The target is a GNAT family acetyltransferase from Lachnospiraceae, possibly a single domain of it: MVQRKDLLHLSFYEKSPYLGSDGPLRYRIEKSEEGEDDAKKKVMKVTIWPGPFSFDKTPEEKMSSVNFEFKEEALDEIAKWISEKSSEMKES

The starting binder is a nanobody, numbered sequentially along its chain: DVQLQASGGGSVQAGGSLRLSCVASQNLGNNYFGGWYRQVPGSQRERVALIFLDYAFYAGSVEGRFTISRDNAKNSIYLQMNNLKPEDSAVYYCRADHEGEYWGQGTQVTVSS

Modelled complex:
């Protein structure tokens, strides 16, 4: 299970992605952008995959990504979402 | 607003097979989490199967008997249920999760001994 305390403060993500795992699930949390031109905005991109390889060794088509708002409160939602997906994978 | 339509339920004898279908009202793209859940009256919904990309995961009680699949061109998720048992009787709900959670209305599966 991933809790909010396992994730870093929002300011970390301004500079660097964060990589972690929860049982069978691996994840990468990073700042990204969506939209175009004047409507472009920062988002928190969360990428997950079941492994067994690291982010750099896993083909893009074998990973799934979801965007959240780039704000501190979204990190609570991200922790909950990752935990739900990890739990769904463990019931094999 | 996305709507999911589940179908394919029915009554079968133990050992029989059924195939459930779930059609989305619009294209969900390639990056969504599909699933099947089941519920008997008085109990919580139980996760049966999950699919995303080419990965599939199953509840232990159905592994080896059920197969989840999808056809993104038809906006559809399927559950092939083989070697059905009376304890598989339930209302089956499909779910799609991509920037929002959507549920089908359910389809009844009844397996008699």
């Amino acid at each position: 299970m991933v809790q909010r305390k396992d994730l870093l403060h929002l300011s970390f993500y301004e500079k660097s992605p964060y990589l972690g795992s929860d049982g069978p699930l691996r994840y990468r949390i990073e700042k990204s952008e969506e939209g175009e031109d004047d409507a472009k905005k920062k988002v928190m991109k969360v990428t997950i995959w079941p492994g067994p390889f690291s982010f750099d060794k896993t083909p893009e088509e074998k990973m799934s990504s979801v965007n959240f708002e780039f704000k501190e409160e979204a990190l609570d939602e991200i922790a909950k979402w990752i935990s739900e997906k990890s739990s769904e994978m463990k019931e094999s | 607003d996305v709507q999911l339509q589940a179908s394919g339920g029915g009554s079968v004898q133990a050992g029989g097979s059924l195939r459930l279908s779930c059609v989305a009202s619009q294209n969900l793209g390639n990056n969504y989490f599909g699933g099947w859940y089941r519920q008997v009256p008085g109990s919580q919904r139980e996760r049966v199967a999950l699919i995303f990309l080419d990965y599939a995961f199953y509840a232990g009680s159905v592994e080896g008997r059920f197969t989840i699949s999808r056809d993104n061109a038809k906006n559809s998720i399927y559950l092939q249920m083989n070697n059905l048992k009376p304890e598989d009787s339930a209302v089956y709900y499909c779910r799609a999760d991509h920037e929002g959670e959507y549920w089908g209305q359910g389809t009844q599966v009844t397996v008699s001994s």

All structures and effects on binding here are a model's predictions, not measurements.

## Step 1: H98D

The binder's H98, in CDR3, has no known contacts, because the starting design cannot be placed reliably on the target. Does H98D improve predicted binding?

No, it makes predicted binding worse. The placement stays uncertain, so no contact explains the loss.

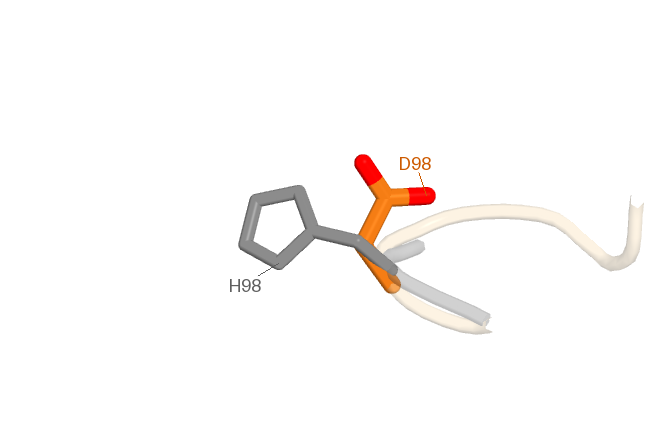
H98D, with the old binder overlaid on the new pose and no target residue near enough to draw; close-ups show old side chains gray, new ones orange and target residues blue. These views use one predicted model apiece and draw its polar contacts as dashes; the text follows the consensus of the predictions, so the two can differ.

## Step 2: Y55K

The binder's Y55, in CDR2, also lacks defined partners. Does Y55K weaken the modelled interaction?

Yes, it does. A flexible, positive side chain replaces an aromatic ring, but without a dependable pose the cause is unclear.

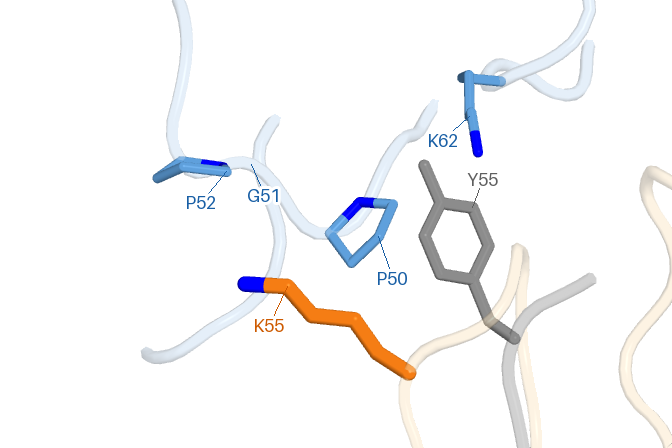
Y55K with target residues P50, G51, P52 and K62.

## Step 3: F33Y

The binder's F33 sits in CDR1, its contacts unknown. Should the F33Y variant bind worse than the baseline?

Yes, it is predicted to. The edit adds only a hydroxyl, and the complex remains too uncertain to show why that hurts.

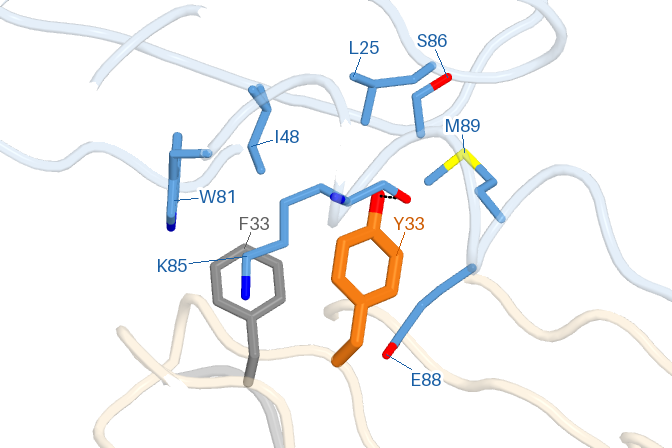
F33Y with target residues including I48, K85, E88 and M89.

## Step 4: D97Q

The binder's D97, in CDR3, has no established contacts either. Is D97Q likely to strengthen binding?

No, it probably weakens it. The longer, neutral glutamine leaves the docking unresolved, with no contacts to interpret.

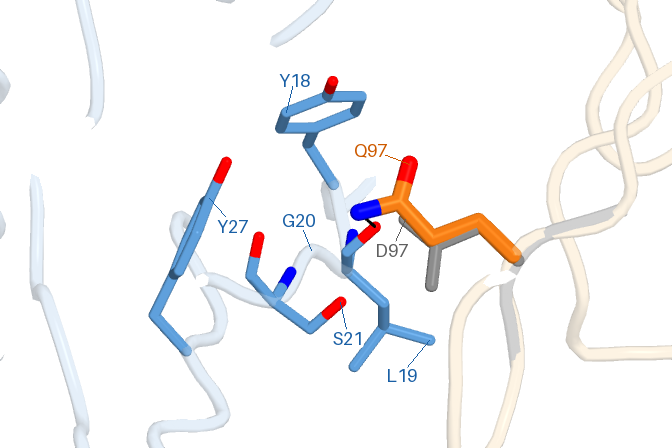
D97Q with target residues Y18, L19, G20, S21 and Y27, the old binder overlaid on the new pose.

## Step 5: F57W

What the binder's F57 touches from CDR2 is still undetermined. Does F57W make the modelled binder bind better?

No, predicted binding falls. The larger ring brings no reliable placement, and the starting design remains the baseline.

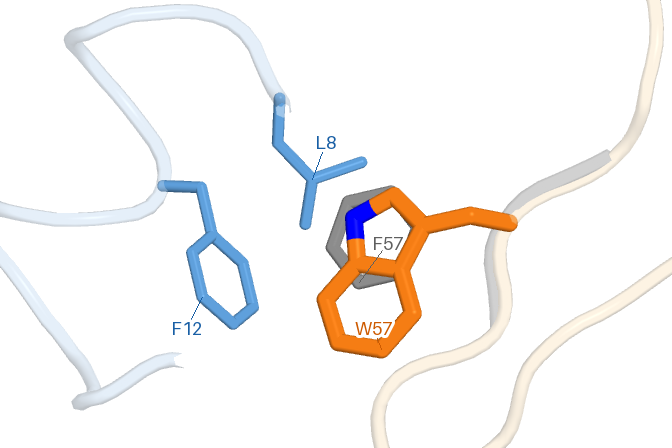
F57W with target residues L8 and F12, the old binder overlaid on the new pose.

## Step 6: E99L

The binder's E99 is an acidic CDR3 residue with no identified partner. Does E99L improve predicted binding?

Yes. The binder now takes a credible pose, with L99 against the target's V66 and F68 on a strand and W81 on a helix. This hydrophobic patch probably welcomes leucine, whereas burying a charged glutamate would be costly. E99L joins the baseline.

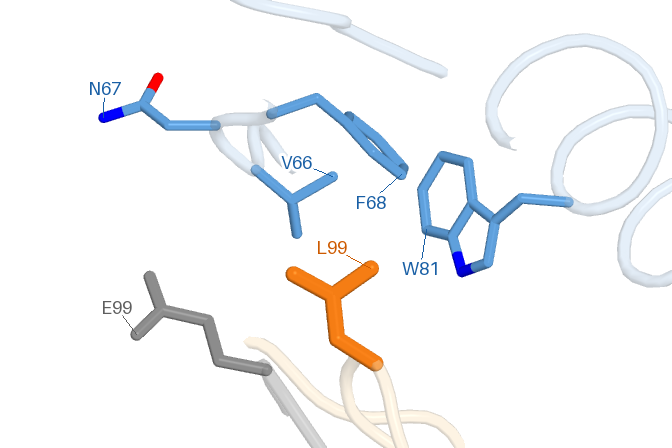
E99L with target residues V66, N67, F68 and W81.

## Step 7: F57I

In the new baseline, the binder's F57 rests against the target's P50 and M89. Does F57I weaken the modelled interaction?

No, the predicted interaction becomes much tighter. I57 lies against the target's K90 and E91 instead. The binder's L53 gains contact with target W49 and P50, and its N30 hydrogen-bonds to the target's E61 backbone. Meanwhile, binder N31 loses its bond to the target's S65 backbone, and binder Y55 leaves target K62. The smaller, branched side chain seems to let CDR1 and CDR2 settle differently. F57I is kept.

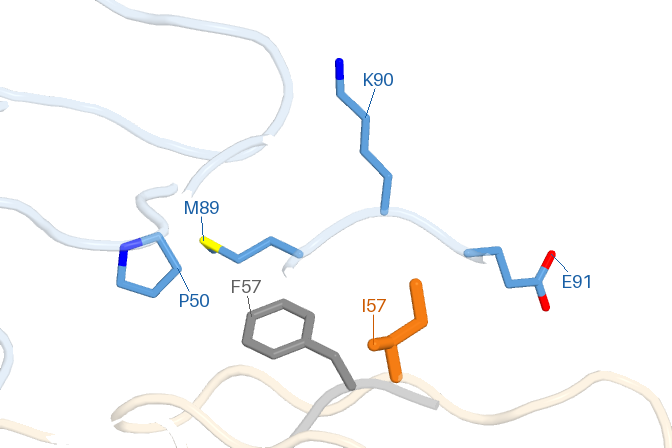
F57I with target residues P50, M89, K90 and E91.

## Step 8: F52G

The binder's F52, in CDR2, nestles among the target's I48, P50, S64 and M89. Should the F52G variant bind worse than the baseline?

Yes, far worse in the prediction, and the pose becomes unreliable. Glycine probably leaves this largely hydrophobic site empty and may loosen the loop.

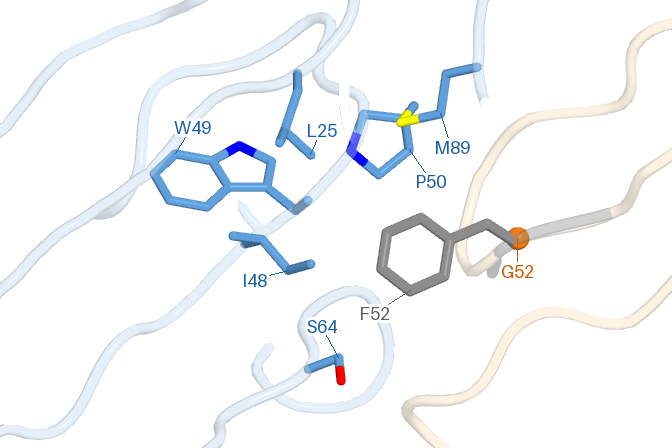
F52G overlaid on the earlier pose, with target residues including I48, P50, S64 and M89.

## Step 9: D97N

The binder's D97 now forms a salt bridge with the target's K85 but sits near the target's similarly charged E88. Is D97N likely to strengthen binding?

No, it probably weakens it. N97 hydrogen-bonds to target E88, which binder F33 also reaches. These gains and the relief from repulsion apparently do not repay the lost link to K85.

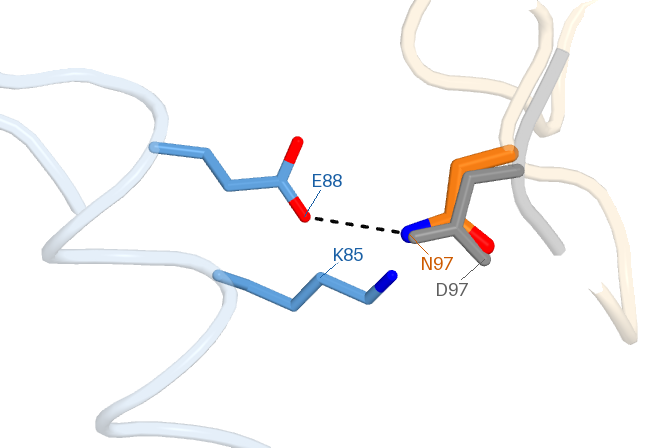
D97N with target residues K85 and E88.

## Step 10: I57H

The binder's I57 leans on the target's K90 and E91. Does I57H make the modelled binder bind better?

No, predicted binding drops sharply. H57 hydrogen-bonds to the target's E91 backbone and touches target S92, while binder R47 switches its bond from the target's K90 backbone to that of E91. A possible repulsion between binder E63 and target E91 disappears, without rescuing the design. All three rings tried here fare poorly, suggesting that a compact aliphatic side chain fits better.

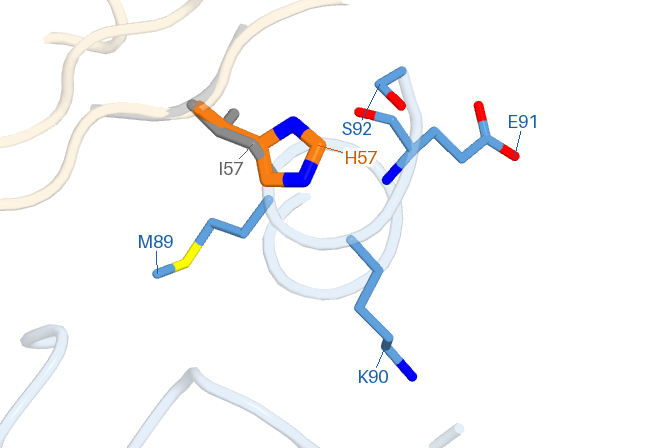
I57H with target residues M89, K90, E91 and S92.

## Step 11: F52I

The binder's F52 still contacts the target's I48, P50, S64 and M89. Does F52I improve predicted binding?

No, it makes it much worse, and the binder can no longer be placed with confidence. Hydrophobicity alone seems insufficient: isoleucine, like glycine, lacks the reach and flat face of the ring.

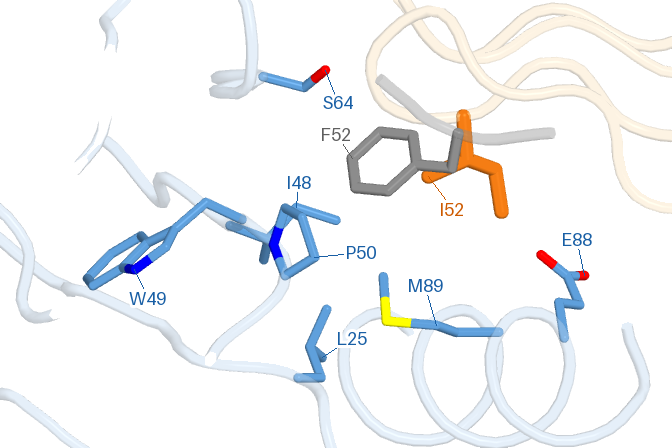
F52I with target residues including I48, P50, S64 and M89.

## Step 12: Y55L

The binder's Y55 lies against the target's P24, P50 and M89 and hydrogen-bonds to the M89 backbone. Does Y55L weaken the modelled interaction?

Yes, it does. L55 keeps target P50 and M89 but loses P24 and the hydrogen bond. Binder I57 also slips off target K90, although binder F33 gains target E88. Tyrosine probably suits this site by offering both a ring and a hydroxyl, which leucine and lysine lack.

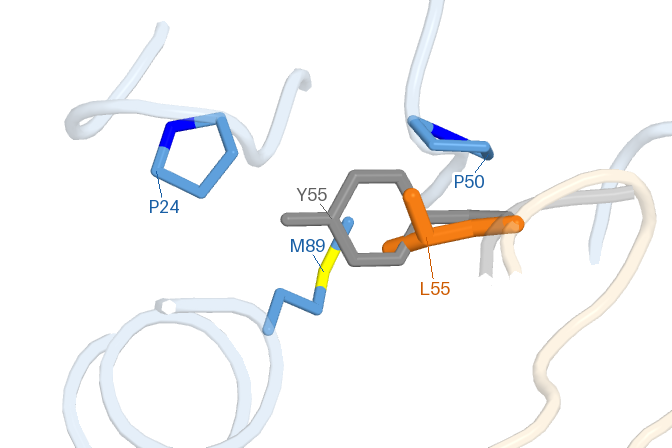
Y55L with target residues P24, P50 and M89.

## Step 13: Y58Q

The binder's Y58, in CDR2, only grazes the target's E91. Should the Y58Q variant bind worse than the baseline?

No, it is predicted to bind about the same. Q58 makes equally faint contact, so this position likely contributes little. The baseline keeps Y58.

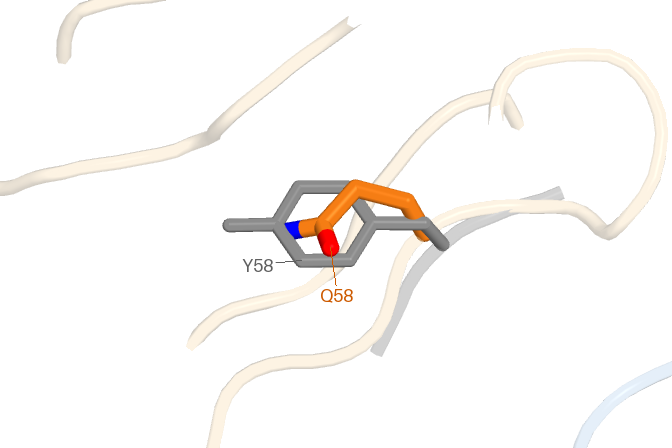
Y58Q, with no target residue near enough to draw.

## Step 14: F33E

The binder's F33 presses against the target's I48, K85 and M89. Is F33E likely to strengthen binding?

No, it probably weakens it greatly, and the pose becomes uncertain. Glutamate could in principle pair with target K85, but it likely puts a charge on a hydrophobic surface near acidic target E88. Tyrosine's earlier setback also fits a preference for a nonpolar ring.

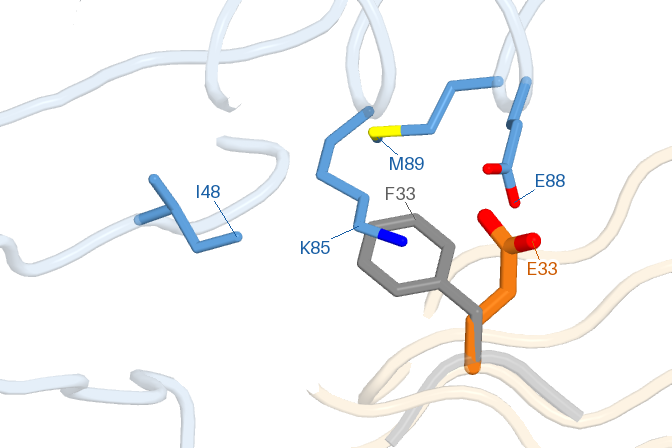
F33E overlaid on the earlier pose, with target residues I48, K85, E88 and M89.

## Step 15: D97R

The binder's D97 remains paired with the target's K85, close to target E88. Does D97R make the modelled binder bind better?

No, predicted binding falls steeply, leaving no trustworthy pose. Arginine might attract E88, but it plausibly repels K85 and crowds the site.

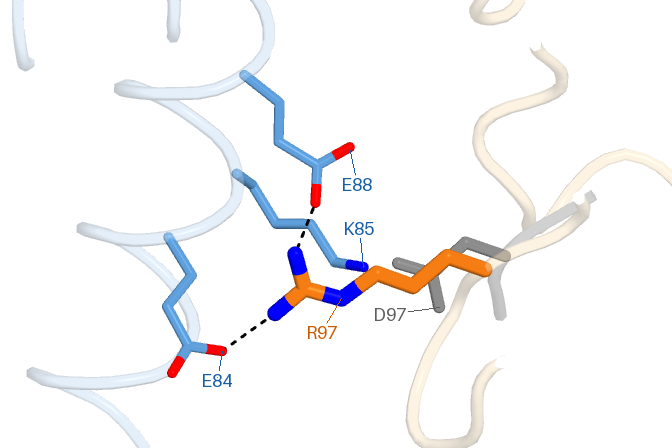
D97R with target residues E84, K85 and E88.

## Step 16: D97S

The binder's D97 again starts with attraction to target K85 and repulsion from target E88. Does D97S improve predicted binding?

Yes. S97 hydrogen-bonds to K85, and the backbone of binder H98 gains bonds to target W81 and K85, although binder R95 now sits near the like charge of K85. Asparagine and glutamine are also neutral yet fare worse, so serine's small size probably matters, letting the loop approach the helix while retaining a link to K85. D97S is carried forward.

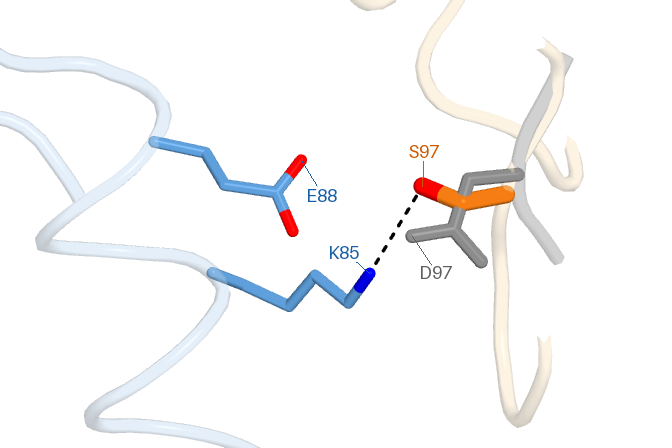
D97S with target residues K85 and E88.

## Step 17: G34H

The binder's G34, in CDR1, makes no lasting contact with the target. Does G34H weaken the modelled interaction?

No, the predicted interaction tightens. H34 has no stable target partner either, but binder F33 gains contact with target E88, and binder R95 is no longer close to target K85. The benefit is probably indirect, perhaps through repositioned neighbors. The F33 contact also appears in two weaker variants, so it cannot explain the gain alone. G34H is kept.

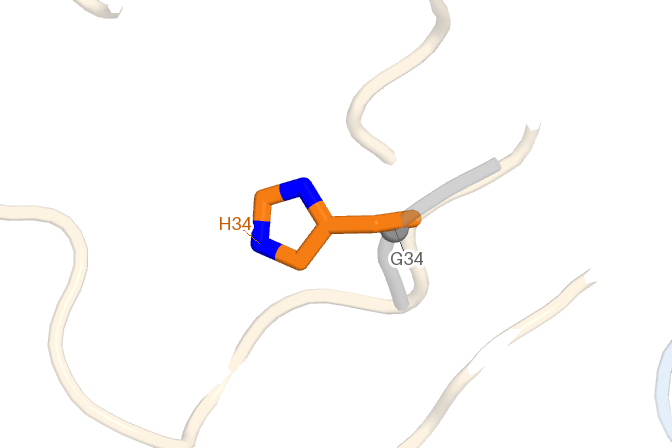
G34H, with no target residue near enough to draw.

## What this target wants

The best design is G34H+F57I+D97S+E99L, with a confidently modelled interface and far better predicted binding than the start: DVQLQASGGGSVQAGGSLRLSCVASQNLGNNYFHGWYRQVPGSQRERVALIFLDYAIYAGSVEGRFTISRDNAKNSIYLQMNNLKPEDSAVYYCRASHLGEYWGQGTQVTVSS

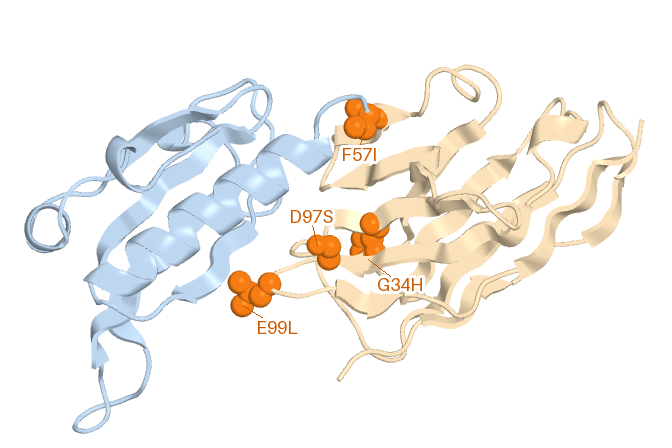
The final complex, with the target pale blue, the binder pale orange and side chains that differ from the start as orange spheres.

The predictions favor a hydrophobic center, with the binder's F33 and F52 both covering the target's I48 and M89. Binder position 55 does best with tyrosine, whose ring meets target P24 and P50 and which also bonds to the M89 backbone. Aliphatic side chains suit the flanks: binder L99 on target V66, F68 and W81, and binder I57 on target K90.

Beside the target's charged helix, the predictions favor a small, neutral hydrogen-bonding residue at binder position 97 and retaining binder H98, whose backbone bonds to target W81 and K85. Histidine at binder position 34 appears to help indirectly, while position 58 tolerates glutamine.

Other modelled contacts are untested by edits. Binder R95 forms a salt bridge with target E88, binder R47 bonds to the target backbone at E88 and K90, and binder L53 covers target W49, P50, K62 and M63. Binder N30 and N31 hydrogen-bond to the target's E61 backbone and S64, respectively.

On the binder, the predictions argue against removing the rings at 52 or 55, adding polarity at 33, placing a ring at 57, using a long or positive side chain at 97, or leaving an acid at 99.